Mutating a nanobody against a bacterial nucleotidyl transferase domain

An arginine in a loop, able to donate several hydrogen bonds at once, marks this site on a bacterial nucleotidyl transferase domain-containing protein. Nearby lie the target's first residue and an alanine-rich helix that carries a second arginine.

Target sequence: MKAMVFAAGLGTRLRPLTDELPKALVDIGGVPALELVLRRLAAAGVTGAVVNTHHFHEKIAAFLRSKNNFGLRLELSREEAFPLETGGGLKKAAAFFDDGRPFFAYNADVYSELDLRALYAAHLASGALATLAARERPSARRLVFDQNMNLKGREGESSLPGLRPLAFSGIQVVSPSIFSKMTETGVFSVTGVYLRLAAAGEKIKGFEDVSPFWCDIGDLARLETVRRRAAQTGAVK

Starting nanobody: QVQLVETGGGLVQPGGSLRLSCTASGFIKRAQFLTWYRQAPGKQRELVAVIIRDGNVINYTDSVRGRFTISRDNTKNMVYLQMNSLKPEDTAVYYCNVIDDNSWGQGTQVTVSS

Here is the predicted structure of the unmutated complex.
């Protein structure tokens, strides 16, 4: 199995921690965020990954070398001029996903306890183009799903009754057949691709994340919350 | 590399049952996901069922959920598909596969016909 790891974020809300480090290398109880993600992916059976980079790309490369790539086949996708967002970054890395198998896509700034193997098995069983882990939580940017967890739009943009609003957890499984349907170019969000494809009748599914804990490291308060959870559960030994 | 041999196919009446077996040689212990696929005439190969290595995650395509049961025996390197309440729509060649390996066997034919 292969994975895409989104690590090109600027991390401006984590300053001064990110003045000399990329957000992906911010420490969570003695372990960089990127390391936790790669360890989870490896435990789920991932053997190869692409990590996109922008700020401090040489520090990410040096870190991965110092860890012997965690036993993974790792490639870096450097976004030199500017970050391409999730859709642009994924499209740039498309050649890596050449085995016809679904792959994980994982935001490096997410701390999750989701069963990644359950997510992958659900994706295989549905035959979807993409399966988005989504969680019942407050968010300004929730997606709406029908009773069968088919993506139907953004919260507030649909008048259909009976839709469930859920927030994307930053973790997904993607079928490589999506690349032939990715007509967008340049800088774009993969979420926008999914919304367009769902509106055109393509199968984009949600997977409800009911794991005990989820948080991103988007600011210092959230980082502290993640650090306490990781220490409490022993995730950072 | 894993070598895969499917057995247990045959002709059965609607409502009948079959048990498919898959013998896997080689390094099945590396495989996180073991699967059954099927291919009906003129259609693309589709997933039927998936089981992970430790057996605690199982999923099915909607058309077989509640009728088919995937299982595995790691000591014998075997994967099984118990098919109950068979329908004419289940007529296909059935293949087992390991997600981390591109190897495919010849498959086993299942025909559900009155």
């Amino acid at each position: 199995m292969k994975a895409m790891v989104f690590a090109a974020g600027l991390g401006t809300r984590l300053r001064p921690l990110t003045d000399e480090l990329p957000k992906a290398l911010v420490d969570i109880g003695g372990v960089p965020a990127l390391e936790l993600v790669l360890r989870r992916l490896a435990a789920a059976g991932v053997t190869g990954a692409v990590v996109n980079t922008h700020h401090f790309h040489e520090k990410i490369a040096a870190f991965l070398r110092s860890k012997n790539n965690f036993g993974l086949r790792l490639e870096l996708s450097r976004e030199e001029a500017f970050p391409l967002e999730t859709g642009g970054g994924l499209k740039k890395a498309a050649a890596f996903f050449d085995d016809g198998r679904p792959f994980f896509a994982y935001n490096a700034d997410v701390y999750s306890e989701l069963d990644l193997r359950a997510l992958y098995a659900a994706h295989l069983a549905s035959g979807a183009l993409a399966t988005l882990a989504a969680r019942e939580r407050p968010s300004a940017r929730r997606l709406v799903f029908d009773q069968n967890m088919n993506l139907k739009g953004r919260e507030g943009e649909s008048s259909l009754p009976g839709l469930r609003p859920l927030a994307f957890s930053g973790i997904q499984v993607v079928s490589p057949s999506i690349f032939s349907k990715m007509t967008e170019t340049g800088v774009f969000s993969v979420t926008g691709v999914y919304l367009r494809l769902a509106a055109a009748g393509e199968k984009i599914k949600g997977f409800e994340d009911v794991s005990p804990f989820w948080c991103d490291i988007g600011d210092l308060a959230r980082l502290e919350t993640v650090r306490r959870r990781a220490a409490q559960t022993g995730a950072v030994k | 590399q894993v070598q895969l041999v499917e057995t247990g196919g045959g002709l059965v009446q609607p409502g009948g049952s079959l048990r498919l077996s898959c013998t896997a040689s080689g390094f099945i212990k590396r495989a996180q996901f073991l699967t059954w696929y099927r291919q009906a005439p003129g259609k693309q190969r589709e997933l039927v069922a998936v089981i992970i290595r430790d057996g605690n995650v199982i999923n099915y395509t909607d058309s077989v959920r509640g009728r088919f049961t995937i299982s595995r025996d790691n000591t014998k390197n075997m994967v099984y598909l118990q098919m109950n309440s068979l329908k004419p729509e289940d007529t296909a060649v059935y293949y087992c596969n390991v997600i981390d390996d591109n190897s495919w066997g010849q498959g086993t034919q299942v025909t559900v016909s009155s």

Every structure and outcome here was predicted by computation, and no binding was measured. Residues are numbered sequentially along each chain, not by an antibody scheme.

In the starting design, the binder's CDR3 met the target's loop arginine, R101, while CDR2 lay against the helix bearing target R117. CDR1 reached target M1, A44 and G45 as well as that helix. Each step below was made from, and compared with, the reference, meaning the best design up to that point.

Step 1. N102->Q lengthened a CDR3 side chain that hydrogen-bonded to target R101. Predicted affinity fell, and the mutation was dropped. The variant could not be placed reliably, but since both residues carry an amide, the shorter reach of asparagine may suit this position better.

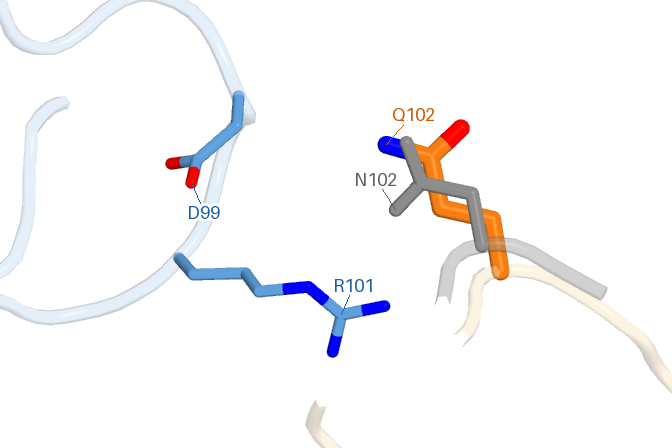
N102->Q near target D99 and R101, with the old side chain in gray, the new one in orange and target residues in blue. Each close-up shows one of several predicted models, with close polar atoms joined by dashes; a bond that most other predictions lack is treated as absent in the text.

Step 2. D100->M replaced the CDR3 aspartate that hydrogen-bonded to the backbone of target M1. The variant underperformed by a wide margin in silico and was set aside. Its binding geometry was uncertain. Methionine is a poor hydrogen-bond partner and probably could not maintain that link.

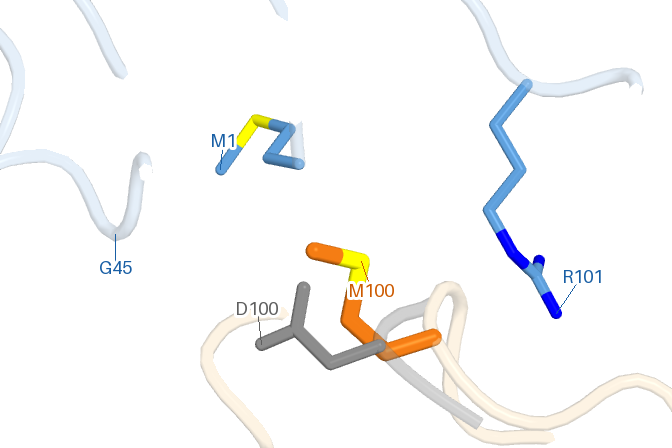
D100->M beside target M1, G45 and R101.

Step 3. F33->E put a carboxylate in place of the CDR1 ring that rested against target M1, R117 and Y120. Predicted affinity fell sharply, so the reference stood. No dependable complex emerged. Any attraction to target R117 apparently could not make up for losing a broad nonpolar surface.

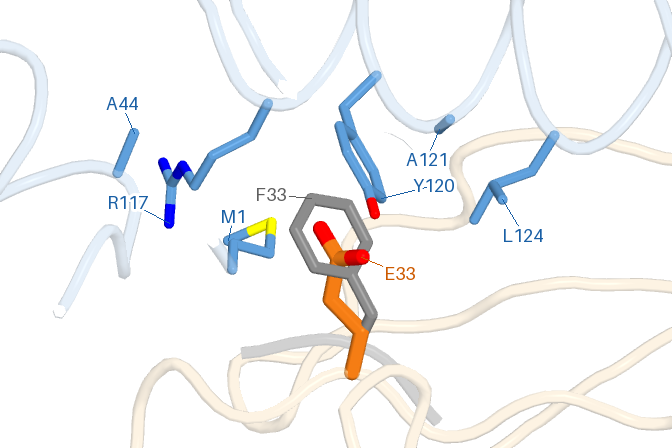
F33->E, overlaid on the reference pose, among target M1, R117 and Y120.

Step 4. F33->Y + N56->Y + N59->R altered the same ring and two CDR2 asparagines. Binder N56 only grazed target R117, whereas N59 lay against target A121 and A125. The combination greatly underperformed in silico and was discarded. Its placement was unresolved. The larger side chains may have crowded the helix, though no single mutation could be blamed.

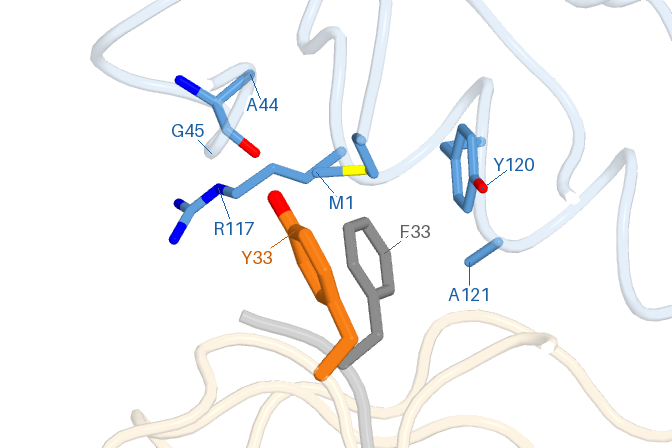
F33->Y, overlaid on the reference pose, with target M1, A44, R117 and Y120.

Step 5. Q32->W exchanged a CDR1 glutamine, in contact with target A44 and G45, for tryptophan. A steep fall in predicted affinity left the reference unchanged. The modelled complex was too uncertain to interpret, but a rigid indole may fit this stretch less easily than a flexible, polar side chain.

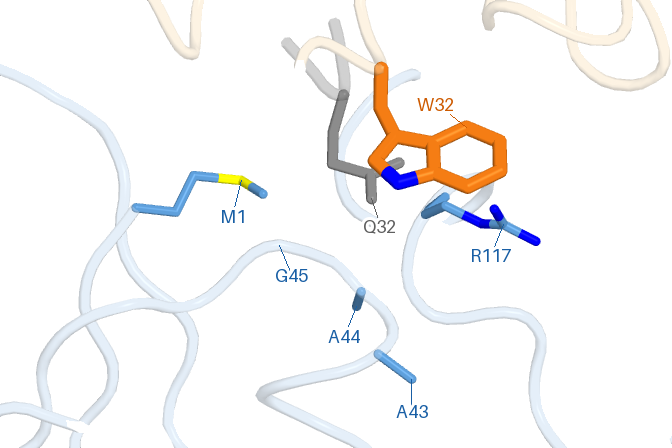
Q32->W next to target A43, A44 and G45.

Step 6. Q32->Y + F33->A + V57->T changed both of those CDR1 residues and the CDR2 valine touching target A118. In silico, the variant underperformed heavily and was not kept. It had no well-defined position on the target. Removing the ring was a plausible cause, given step 3, although the other mutations could have contributed.

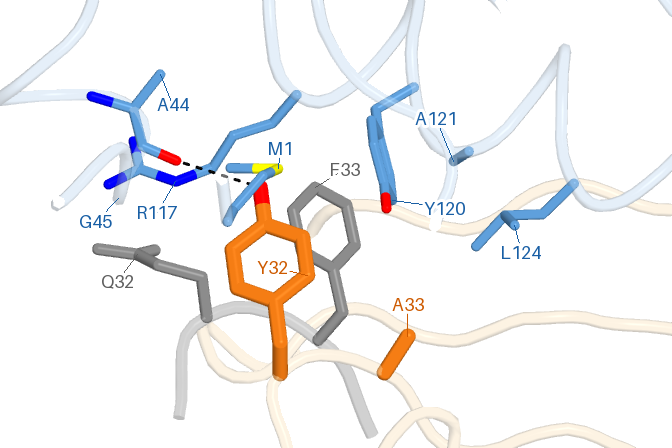
Q32->Y + F33->A with target M1, A44, G45, R117 and Y120.

Step 7. I52->V + V57->I + V98->T involved binder residues that, respectively, leaned on target R117, touched A118 and brushed R101. Predicted affinity rose sharply, and this variant became the reference, with all three mutations carried forward. Binder V52 now only skimmed target R117, I57 covered both R117 and A118, and T98 made no consistent contact. Binder Q32 left target G45 and gained a hydrogen bond to the backbone of A43. Redistributing nonpolar bulk within CDR2 may have improved the fit to the helix, but no mutation was tested alone.

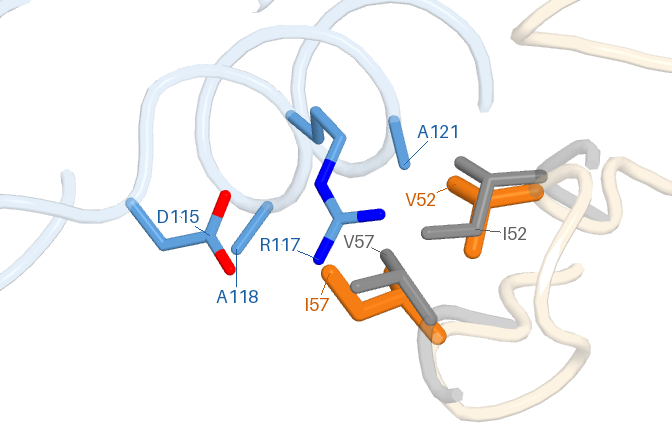
I52->V + V57->I against target D115, R117, A118 and A121.

Step 8. F33->Y, this time by itself, added a hydroxyl to the ring contacting target M1, R117 and Y120. The variant markedly underperformed the new reference in silico, and phenylalanine stayed. Tyrosine kept those contacts and even hydrogen-bonded to the backbone of target A44, but the binder shifted. Accommodating the hydroxyl probably disturbed the wider interface, so an extra hydrogen bond need not be a net gain.

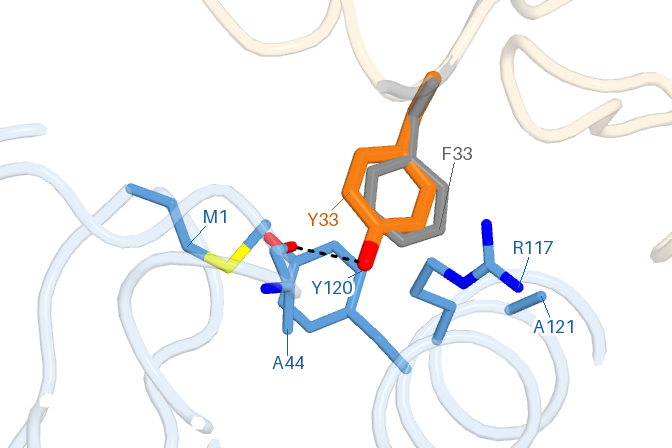
F33->Y among target M1, A44, R117 and Y120.

Step 9. I99->R + D100->S + N102->G rewrote much of CDR3. In the reference, binder I99 touched target M1, Y120 and L124, and binder D100 hydrogen-bonded to the M1 backbone. All three residues bonded to target R101, the first two through their backbones. Predicted affinity fell far below that of the reference, which was retained. No trustworthy arrangement was found. Possible causes included a positive charge near target R101 and the loss of side-chain hydrogen bonds.

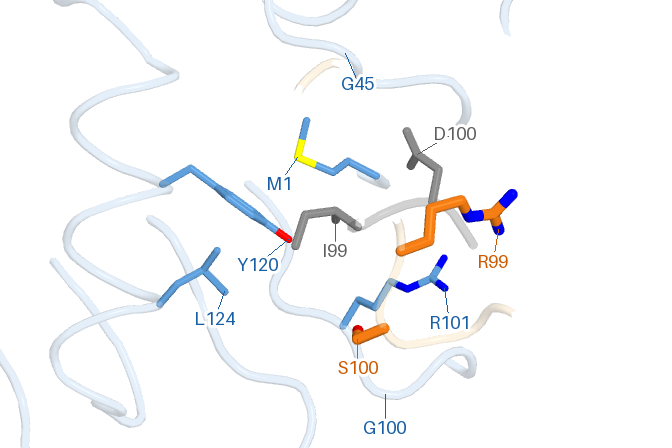
I99->R + D100->S, overlaid on the reference pose, near target M1, R101, Y120 and L124.

Step 10. V50->A + I57->F + T98->G shrank the valine lying on target A121 and L124, enlarged the isoleucine on target R117 and A118, and removed a side chain with no regular target partner. The set underperformed severely in silico and was abandoned. With the docking uncertain, contacts could not explain the result.

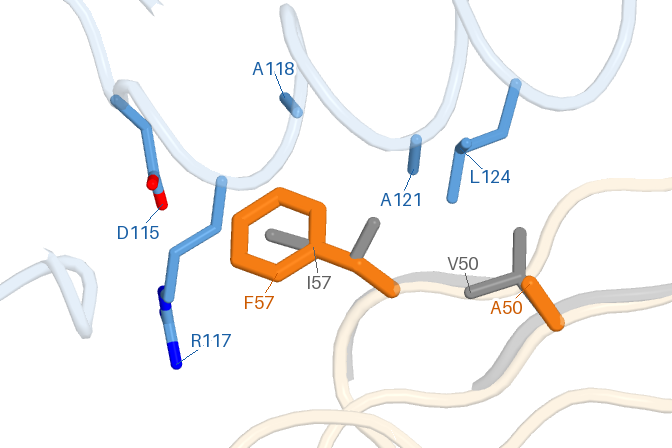
V50->A + I57->F, overlaid on the reference pose, along target R117, A118, A121 and L124.

Step 11. F33->A + I57->T + D100->T replaced the ring amid target M1, R117 and Y120, the isoleucine on the helix, and the aspartate bonded to target M1 and R101. The fall in predicted affinity was large, and none was kept. The complex was poorly defined. Lost nonpolar contact and a lost carboxylate could both have mattered, consistent with steps 2 and 3.

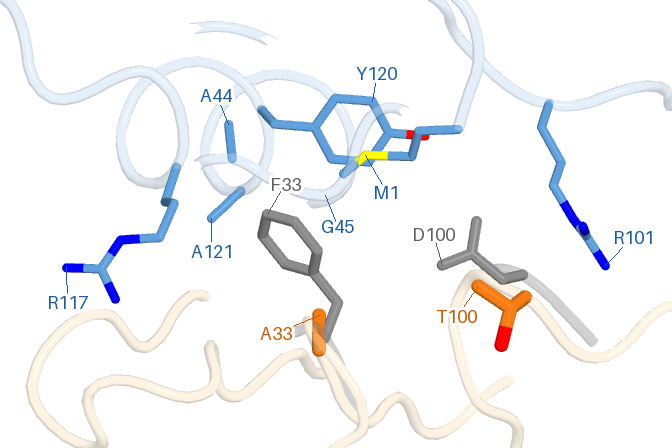
F33->A + D100->T, overlaid on the reference pose, with target M1, R101, R117 and Y120.

Step 12. V50->P substituted proline for the valine against target A121 and L124. Predicted affinity fell steeply, so valine remained. No clear binding mode appeared. Proline restricts the backbone and lacks an amide hydrogen, so it may have distorted the strand at the start of CDR2.

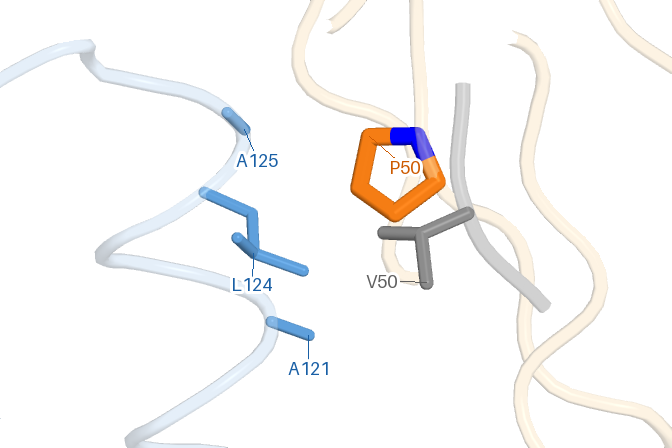
V50->P facing target A121, L124 and A125.

Step 13. I99->E introduced a negative charge where isoleucine had touched target M1, Y120 and L124 and bonded through its backbone to target R101. The variant outperformed the reference in silico and replaced it. Binder E99 formed a salt bridge with target R101 and still touched L124, while binder N97 gained a hydrogen bond to the same arginine. These polar interactions apparently outweighed the contacts given up.

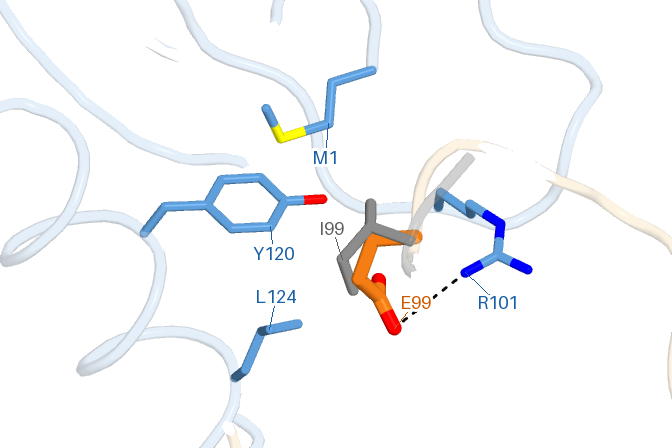
I99->E with target M1, R101, Y120 and L124.

Step 14. F33->Y + V50->I + E99->G changed the CDR1 ring beside target Y120, the valine on target A121 and L124, and the glutamate paired with target R101. Predicted affinity fell greatly, and the reference held. The variant's orientation was unreliable. Tyrosine had already been costly alone, and glycine cannot supply the salt bridge, so both probably contributed. The effect of isoleucine could not be separated.

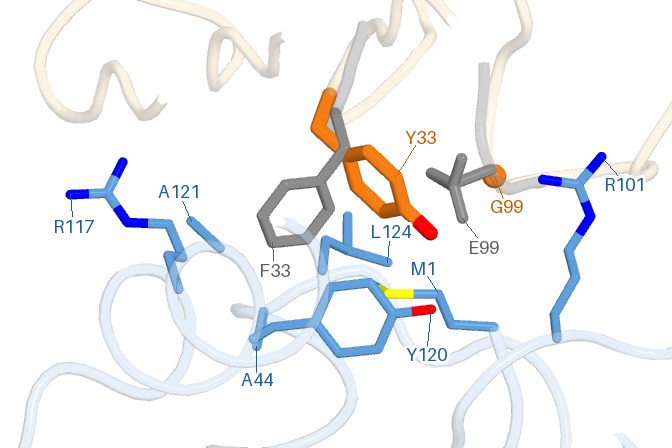
F33->Y + E99->G, overlaid on the reference pose, near target M1, R101, R117 and Y120.

The best design overall came from step 13 and carried I52->V + V57->I + V98->T + I99->E. It far outperformed the starting nanobody in silico, and its interface was predicted with confidence.

Final nanobody: QVQLVETGGGLVQPGGSLRLSCTASGFIKRAQFLTWYRQAPGKQRELVAVIVRDGNIINYTDSVRGRFTISRDNTKNMVYLQMNSLKPEDTAVYYCNTEDDNSWGQGTQVTVSS

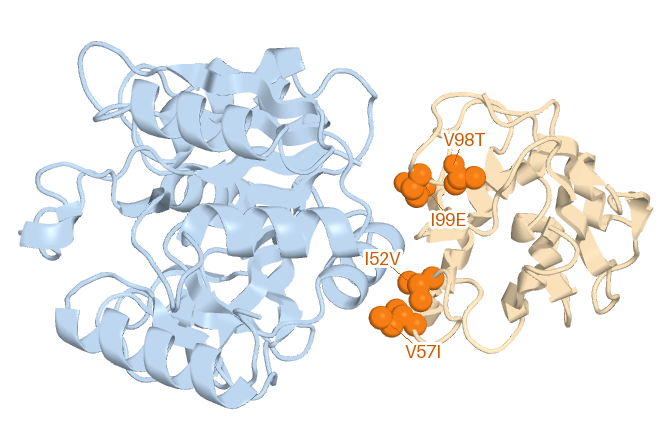
The final complex, with the target in pale blue, the binder in pale orange and side chains that differ from the start as orange spheres.

The predictions favored a polar, acidic CDR3 around target R101, with a salt bridge from binder E99 and hydrogen bonds from N97, N102 and the backbone of D101. Binder D100 held the backbone of target M1. In CDR1, they favored phenylalanine at 33, against target M1, R117 and Y120, and glutamine at 32, bonded to the backbone of target A43. Along the target helix, the preferred design used the aliphatic side chains of binder L47, V50, V52 and I57, with N59 against the alanines and D54 paired with target R117.

Single mutations argued against tryptophan at binder position 32, glutamate or tyrosine at 33, proline at 50, methionine at 100 and, less strongly, glutamine at 102. Aromatic additions to CDR2 and arginine at 59 or 99 also accompanied lower predicted affinity, but were tried only alongside other mutations.